Substitutions in an antibody Fv against a C_GCAxxG_C_C family protein

The target is a C_GCAxxG_C_C family protein from the PVC group.

Target sequence: MPIQKVLTAYTQERLNCAQSVLRGFQDKTGISQEAIDEARAFGGGRAYEGRCGALYAALELIKSSQAKEAMIHTFIQQAGSDKCREIRKIGKLKCIDCVRLAAEELVKLSDTNFIQ

Starting heavy chain (HC) and light chain (LC), each numbered sequentially: VH: EVQLVESGAEVKKPGASVKVSCKASGYTFTKYAMHWVRQAPGQRLEWMGWIHIKLGSTKYSQKFQDRVTITRDTSASTAYMELSSLRSEDTAIYYCARGYANLSSILSGRSTTAGIYWGQGTLVTVSS VL: QSALTQPASVSGSPGQSITISCTGTSSDVDDFDYISWFQQHPGKAPKLMLYDVSKRASGVSSRFSGSKSGNTASLTISGLQAEDEADYYCSSILEDMTWVFGGGTKLTVL

Co-folded model of the target and the binder:
């Protein structure tokens, strides 16, 4: 259950937004635990251009440019922005809501859309 | 072994520009960001900016944004920092420092974020 | 931007332990999860000692350890040796991958 794994990682395993998304999709994508540990560096808007960590991680799990654009659009519509600082300022979604949103959108994709 | 080798010391007059190079080896150049940091004599380290090596995008410190240009040549595995309109207060040692790997590289299992490596430093002296 | 405050100097005798503090003024606790420590000998480039508060860089002696409490990170050096005499800087990576440094601490081994 990828969504439940993502939420458990965030709420119980003390992983940040980026790590939690990677953790929940680890079985599907085969990413290593070492990569998840290293992804800690990208929390708190430390991703390229200040992007939300949950979104940043989700985008890197997706191969398709079309699916990436759809994910970004969904974040802008529901969170108000794709930037961590702006999402916090707008206040529509809390960090856990962003993590859940990323997970919900990822489970909609077929396996061929994921990195191997 | 990761190495960052910077160009040699330079002496410049006020108003001139300087371009310092930083040649990387021992790792995949496009998988890591590169930072530039300077240190005036007896003073603290001062961040100037970074470049995303693969994409070429940059971020500059507000203090330097009007005068600094950071670029790279991926075929030469070399990053560059150019500082214009030099003044005596720009006399400092200029370092390149390898930043974090991008996330796509970490996910592929070929990179780590564990190491920040520094060049040896380039002394730039600005005097009349 | 966020400031990181370090004592200007600390001193210790060979064999003793010392601690160097690094205190931020920001209430953003995430900034203190990314503290790195650098050692710089005169005329040399900085060398990474610790990252992510307490993780040692490759090849760094276990005499160097790190911790944090609230808005303060600490570098502890046990079993002081003459070669530990250097400047020590803390740093943090902030939003947009911007980088901030503390003012540095000169460690003298007496």

All structures and binding effects here are computed, and none is measured.

Design 1 is HC L55M + LC D30S. HC L55 has no stable contact, and LC D30 only grazes target R46. Does it bind more tightly or more loosely than the starting Fv?

Prediction: Far more loosely, with no reliable binding pose. Such sparse contacts do not explain the loss. The starting Fv remains the current lead.

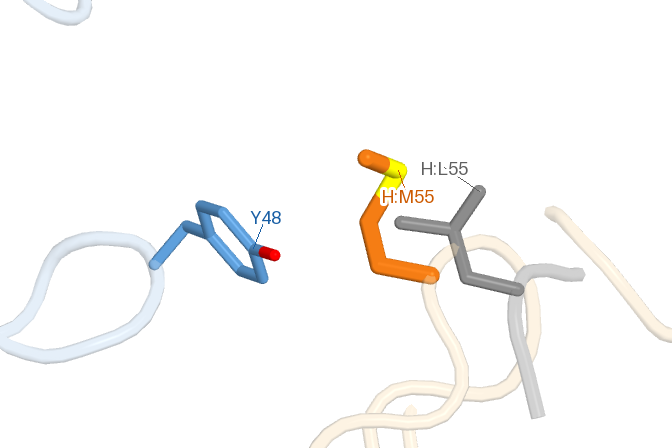
HC L55M near target Y48, with the old side chain gray, the new one orange and target residues blue. These views use one predicted model apiece and draw its polar contacts as dashes; the discussion ignores those that don't recur across predictions.

Design 2 is HC L103P. The leucine rests against target F42, Y56, A57 and E60, with a backbone hydrogen bond to Y56. Is this a stronger binder?

Prediction: No, a much weaker one, with no dependable pose. Proline lacks both leucine's reach and a backbone NH, so it probably sacrifices packing and distorts the loop.

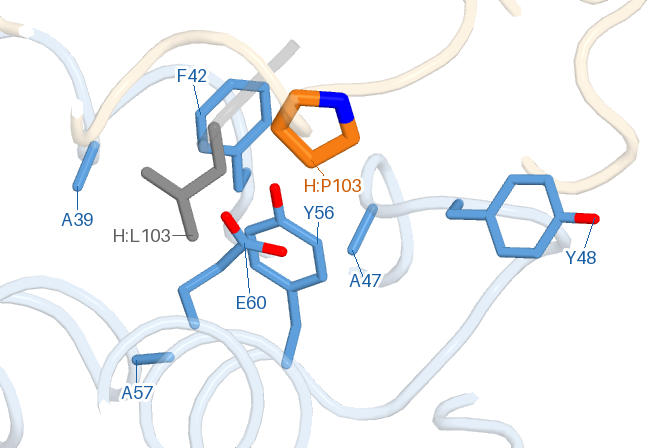
HC L103P with target F42, Y56, A57 and E60.

Design 3 is HC S104E + HC S111V + LC I93G. The serines brush target E60 and E38, respectively, while LC I93 has packing and a backbone hydrogen bond with target R46. Is it predicted to bind more strongly?

Prediction: No, it appears comparable, and the current lead stays. HC E104 sits near the like charge of target E60, HC V111 makes no lasting contact, and LC D96 gains contact with target E49. LC G93 keeps the backbone bond, suggesting that the side chain there matters little.

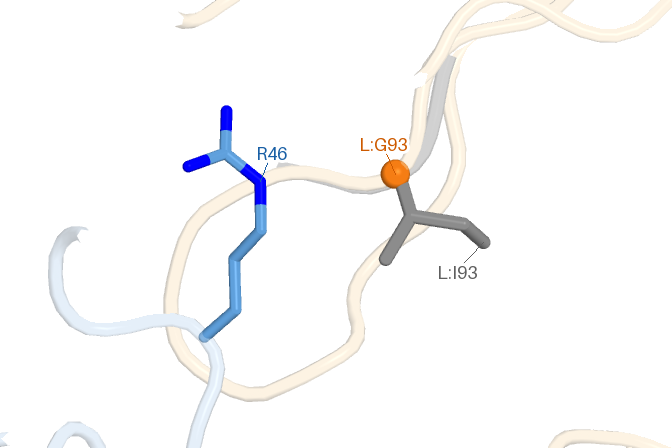
LC I93G beside target R46.

Design 4 is HC S104R + LC Y34L + LC M97K. HC S104 grazes target E60. LC Y34 lies against target R40, A41 and R46 and bonds to the R40 backbone, while LC M97 meets target F42 and R46. Would I regret ordering it?

Prediction: No, modelled binding improves, and this becomes the current lead. HC R104 forms a salt bridge with target E60 and bonds to the E60 and I62 backbones, despite nearby target K68. LC K97 bonds to the target backbone at A41 and R46 and lies against F42 and Y48. LC L34 keeps the packing with target A41 and R46. Positive side chains meeting acidic and backbone oxygens plausibly help, though no substitution is tested alone.

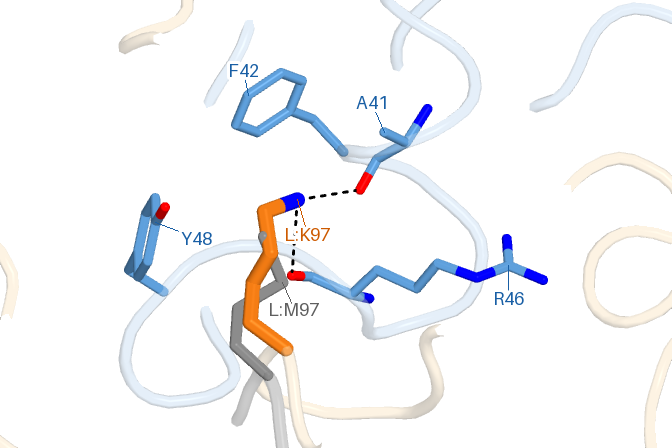
LC M97K among target A41, F42, R46 and Y48.

Design 5 is HC A33Y + HC W50L + HC N102L + LC E95H. HC A33 and W50 contact target Y48, HC N102 skims target F42, and LC E95 touches target G45 and pairs with R85. Does it improve binding?

Prediction: No, computed binding is far worse, and the pose is uncertain. Reshaping the surface around target Y48 or removing the salt bridge could be responsible.

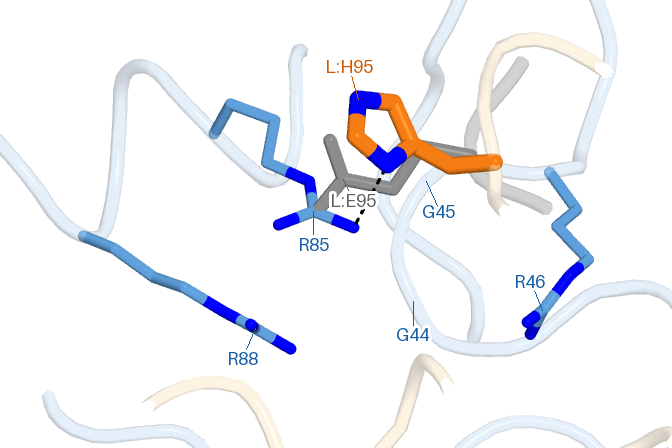
LC E95H with target G45, R85 and R88.

Design 6 is HC L103V + HC I106E + HC T113A. HC L103 nestles among target A39, F42, Y56 and E60. HC I106 covers target A35, E38 and F42, and HC T113 has a backbone hydrogen bond with E38. Is binding tighter or looser than the current lead's?

Prediction: Much looser, with no convincing pose. Valine may underfill its site, and glutamate brings negative charge to a largely nonpolar patch beside acidic target E38.

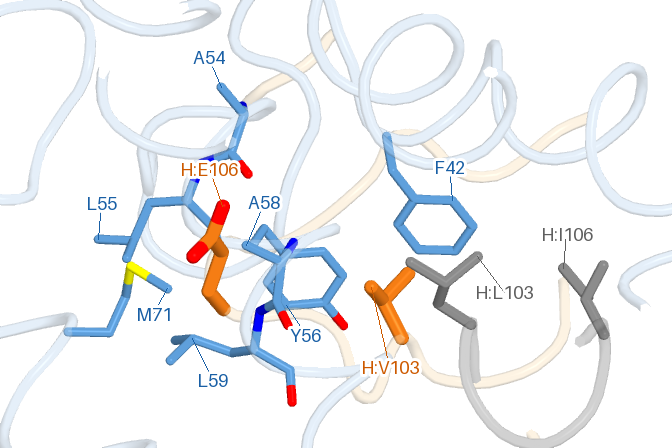
HC L103V + HC I106E laid onto the current lead's pose, with target F42, Y56 and L59.

Design 7 is HC L103F + HC L107M + LC L34I + LC E95L. HC L103 sits by target F42 and Y56, and HC L107 against target L22, I31, E60 and I115. LC L34 touches target A41 and R46, and LC E95 pairs with target R85. Is this a stronger binder?

Prediction: No, far weaker, and it cannot be placed reliably. The reshaped hydrophobic side chains may fit poorly, and leucine cannot sustain the salt bridge.

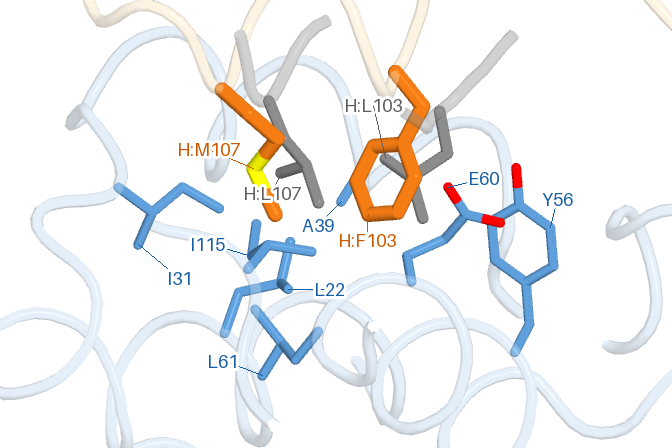
HC L103F + HC L107M with target L22, I31, Y56 and E60.

Design 8 is HC S57A + HC L103I + LC D33G + LC L34M. HC S57 hydrogen-bonds to target E49, HC L103 contacts target F42 and Y56, LC D33 pairs with target R40, and LC L34 meets target A41 and R46. Is stronger binding expected?

Prediction: No, it appears much weaker, with no trustworthy pose. Removing polar partners and altering the branching at HC 103 could each contribute.

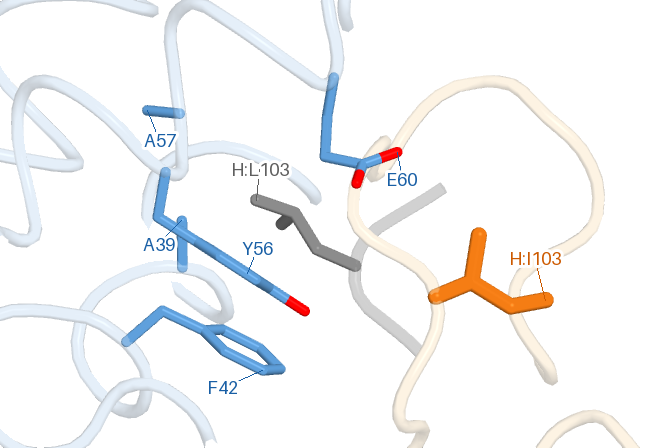
HC L103I laid onto the current lead's pose, with target A39, F42, Y56 and E60.

Design 9 is LC I93T, at a residue with a backbone hydrogen bond to target R46. Would I regret ordering it?

Prediction: Not really; computed binding is about unchanged, and the current lead stays. Threonine keeps the bond, as glycine does, which again suggests a backbone role. HC T112 loses its bond to target E38 at no evident cost.

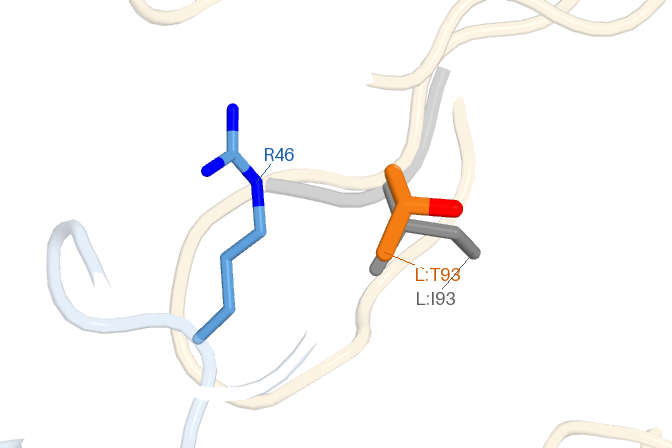
LC I93T beside target R46.

Design 10 is LC D31T + LC K97V. LC D31 forms a salt bridge with target R46. LC K97 bonds to the target backbone at A41 and R46 and lies along F42 and Y48. Does the pair improve binding?

Prediction: No, it makes modelled binding much worse and leaves the pose unresolved. Threonine lacks the charge and valine the hydrogen-bonding tip, so the hold around target R46 probably suffers.

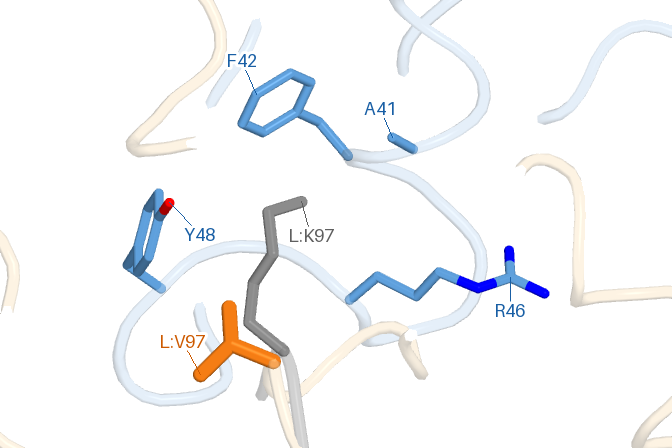
LC K97V laid onto the current lead's pose, with target A41, F42, R46 and Y48.

Design 11 is HC L103M + LC D30Y + LC E95L. HC L103 fits against target F42 and Y56, LC D30 brushes target G44, and LC E95 pairs with target R85. Does it bind more tightly or more loosely?

Prediction: Far more loosely, without a settled pose. A more flexible side chain at HC 103, added bulk at LC 30 and the missing salt bridge are all possible causes.

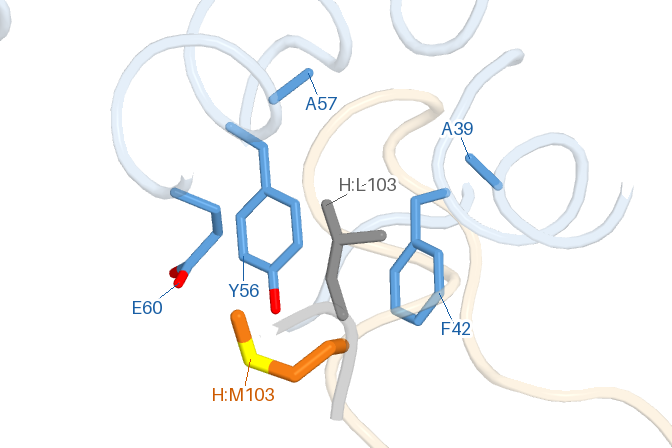
HC L103M laid onto the current lead's pose, with target A39, F42, Y56 and E60.

Design 12 is HC Y100M + HC N102Y + LC D30E + LC K97L. HC Y100 rests on target A41, HC N102 and LC D30 graze target F42 and G44, respectively, and LC K97 bonds to target A41 and R46. Is this a stronger binder?

Prediction: No, a far weaker one, and the pose shifts. HC M100 and Y102 only skim target A41 and Y56, respectively, and LC E30 has no stable partner. LC L97 touches target R46 without lysine's hydrogen bonds, whose loss may help unseat the interface.

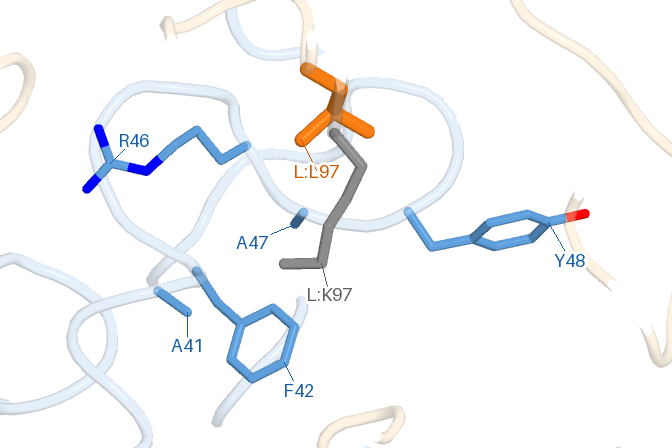
LC K97L with target A41, F42, R46 and Y48.

Design 13 is HC S111V + LC D31L. The serine lightly touches target E38, and the aspartate pairs with target R46. Is it predicted to bind more strongly?

Prediction: No, it appears much weaker, with no reliable pose. HC S111V is tolerated in design 3, so losing the LC D31 salt bridge is the likelier cause.

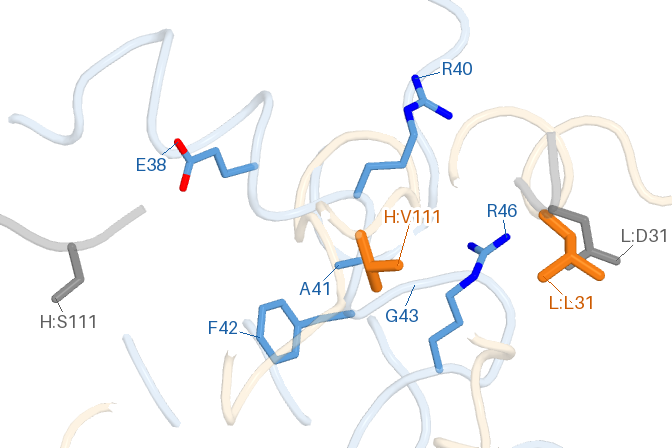
LC D31L + HC S111V laid onto the current lead's pose, with target E38, R40 and R46.

Design 14 is HC K31R, at a residue with no lasting target contact. Would I regret ordering it?

Prediction: No, computed binding improves, making this the current lead. Arginine finds no stable partner either, and some contacts elsewhere disappear, so the contacts do not explain the gain.

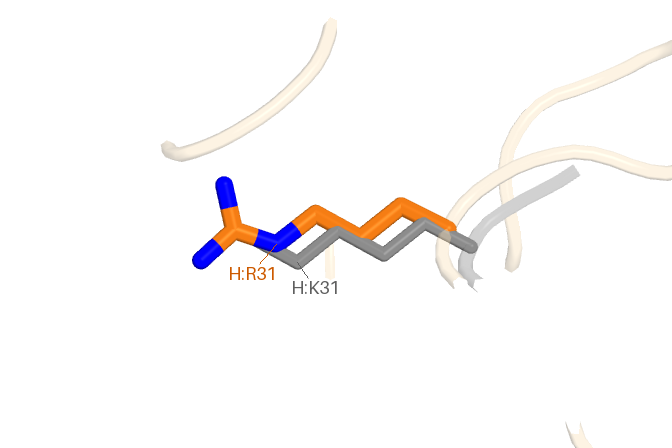
HC K31R, with no target residue close enough to draw.

Design 15 is HC N102D + HC S108T + LC I93T. HC N102 grazes target F42, HC S108 has no stable contact, and LC I93 has its backbone bond with target R46. Does it improve binding?

Prediction: No, it is roughly neutral and is not carried forward. HC D102 and LC T93 keep the old contacts, while HC T108 just reaches target I115. Gains elsewhere with target Y48, E49 and A57 apparently add little.

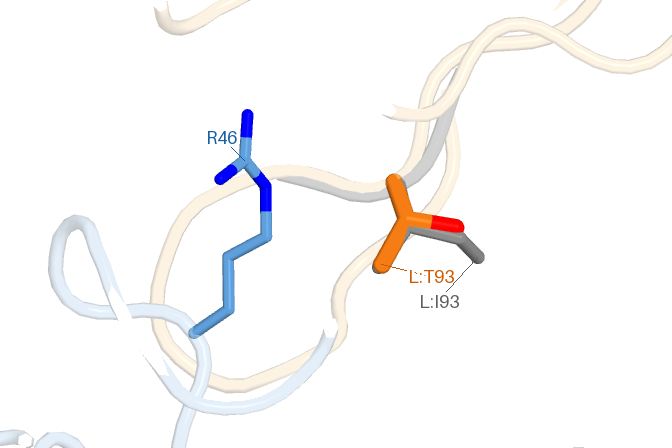
LC I93T next to target R46.

Design 16 is HC A33E + HC N102D. These residues lightly touch target Y48 and F42, respectively. Is binding tighter or looser than the current lead's?

Prediction: Tighter, so this becomes the current lead. HC E33 lies against target Y48 and hydrogen-bonds to it, and HC D102 skims target F42 and Y48. LC E95 gains a salt bridge with target R88, while LC K97 loses some hydrogen bonds. Glutamate suits a tyrosine hydroxyl and may help, but it is not tested alone.

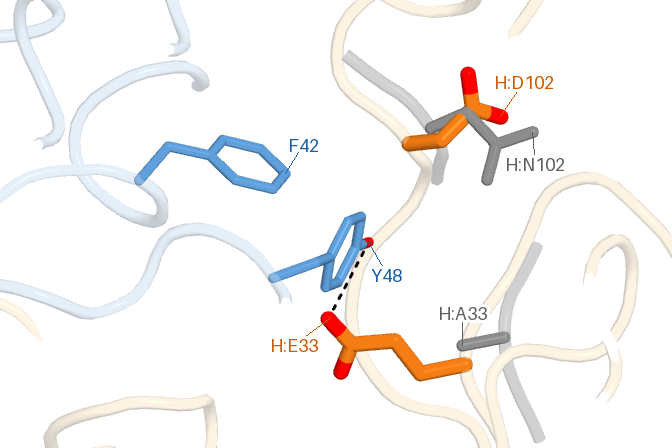
HC A33E + HC N102D with target F42 and Y48.

Design 17 is HC I53V + HC S108T + HC A114S + LC I93T. Only LC I93 has a steady contact, its backbone bond with target R46. Is this a stronger binder?

Prediction: Yes, stronger, and it becomes the current lead. LC T93 keeps the bond, and HC T108 brushes target I115 and Q116. Target Y48 trades HC E33 and W50 for packing with HC L55 and S57 and a hydrogen bond from S57. The gain may come indirectly from this rearrangement, with no single substitution clearly responsible.

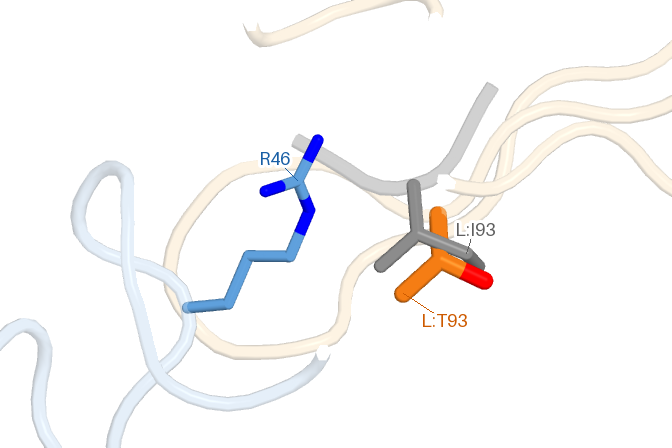
LC I93T with target R46.

Design 17 is the best overall and is predicted to bind far better than the start. It carries HC K31R + A33E + I53V + N102D + S104R + S108T + A114S and LC Y34L + I93T + M97K.

Final sequence: VH: EVQLVESGAEVKKPGASVKVSCKASGYTFTRYEMHWVRQAPGQRLEWMGWIHVKLGSTKYSQKFQDRVTITRDTSASTAYMELSSLRSEDTAIYYCARGYADLRSILTGRSTTSGIYWGQGTLVTVSS VL: QSALTQPASVSGSPGQSITISCTGTSSDVDDFDLISWFQQHPGKAPKLMLYDVSKRASGVSSRFSGSKSGNTASLTISGLQAEDEADYYCSSTLEDKTWVFGGGTKLTVL

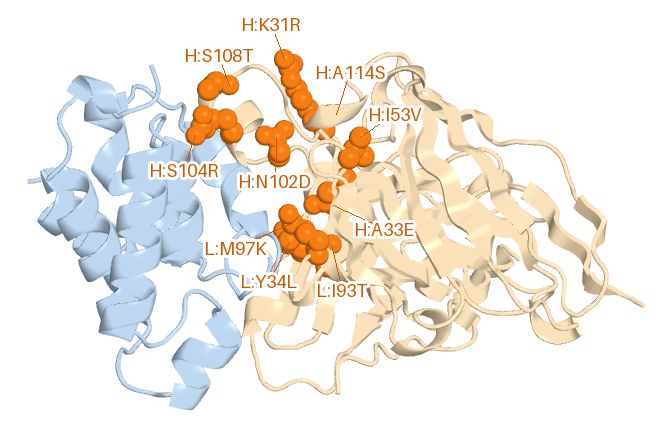
The final complex, with the target pale blue, the binder pale orange and side chains that differ from the start as orange spheres.

The predictions favor hydrophobic HC L103, I106 and L107 against the target's helices. Every design replacing HC L103 fares much worse, although only proline is tested alone. They also favor arginine at HC 104 facing target E60, lysine at LC 97 beside target A41, F42 and R46, and both packing and a hydrogen-bond partner for target Y48.

Acidic LC D31 and E95, near the target's arginines, look worth keeping, even though the D31 salt bridge is not among the final contacts. LC 93 appears to work through its backbone and accepts isoleucine, threonine or glycine. The predictions argue against reshaping HC L103, neutralizing those LC acids, or putting valine or leucine in place of LC K97, with the caution that most of this evidence comes from combined substitutions.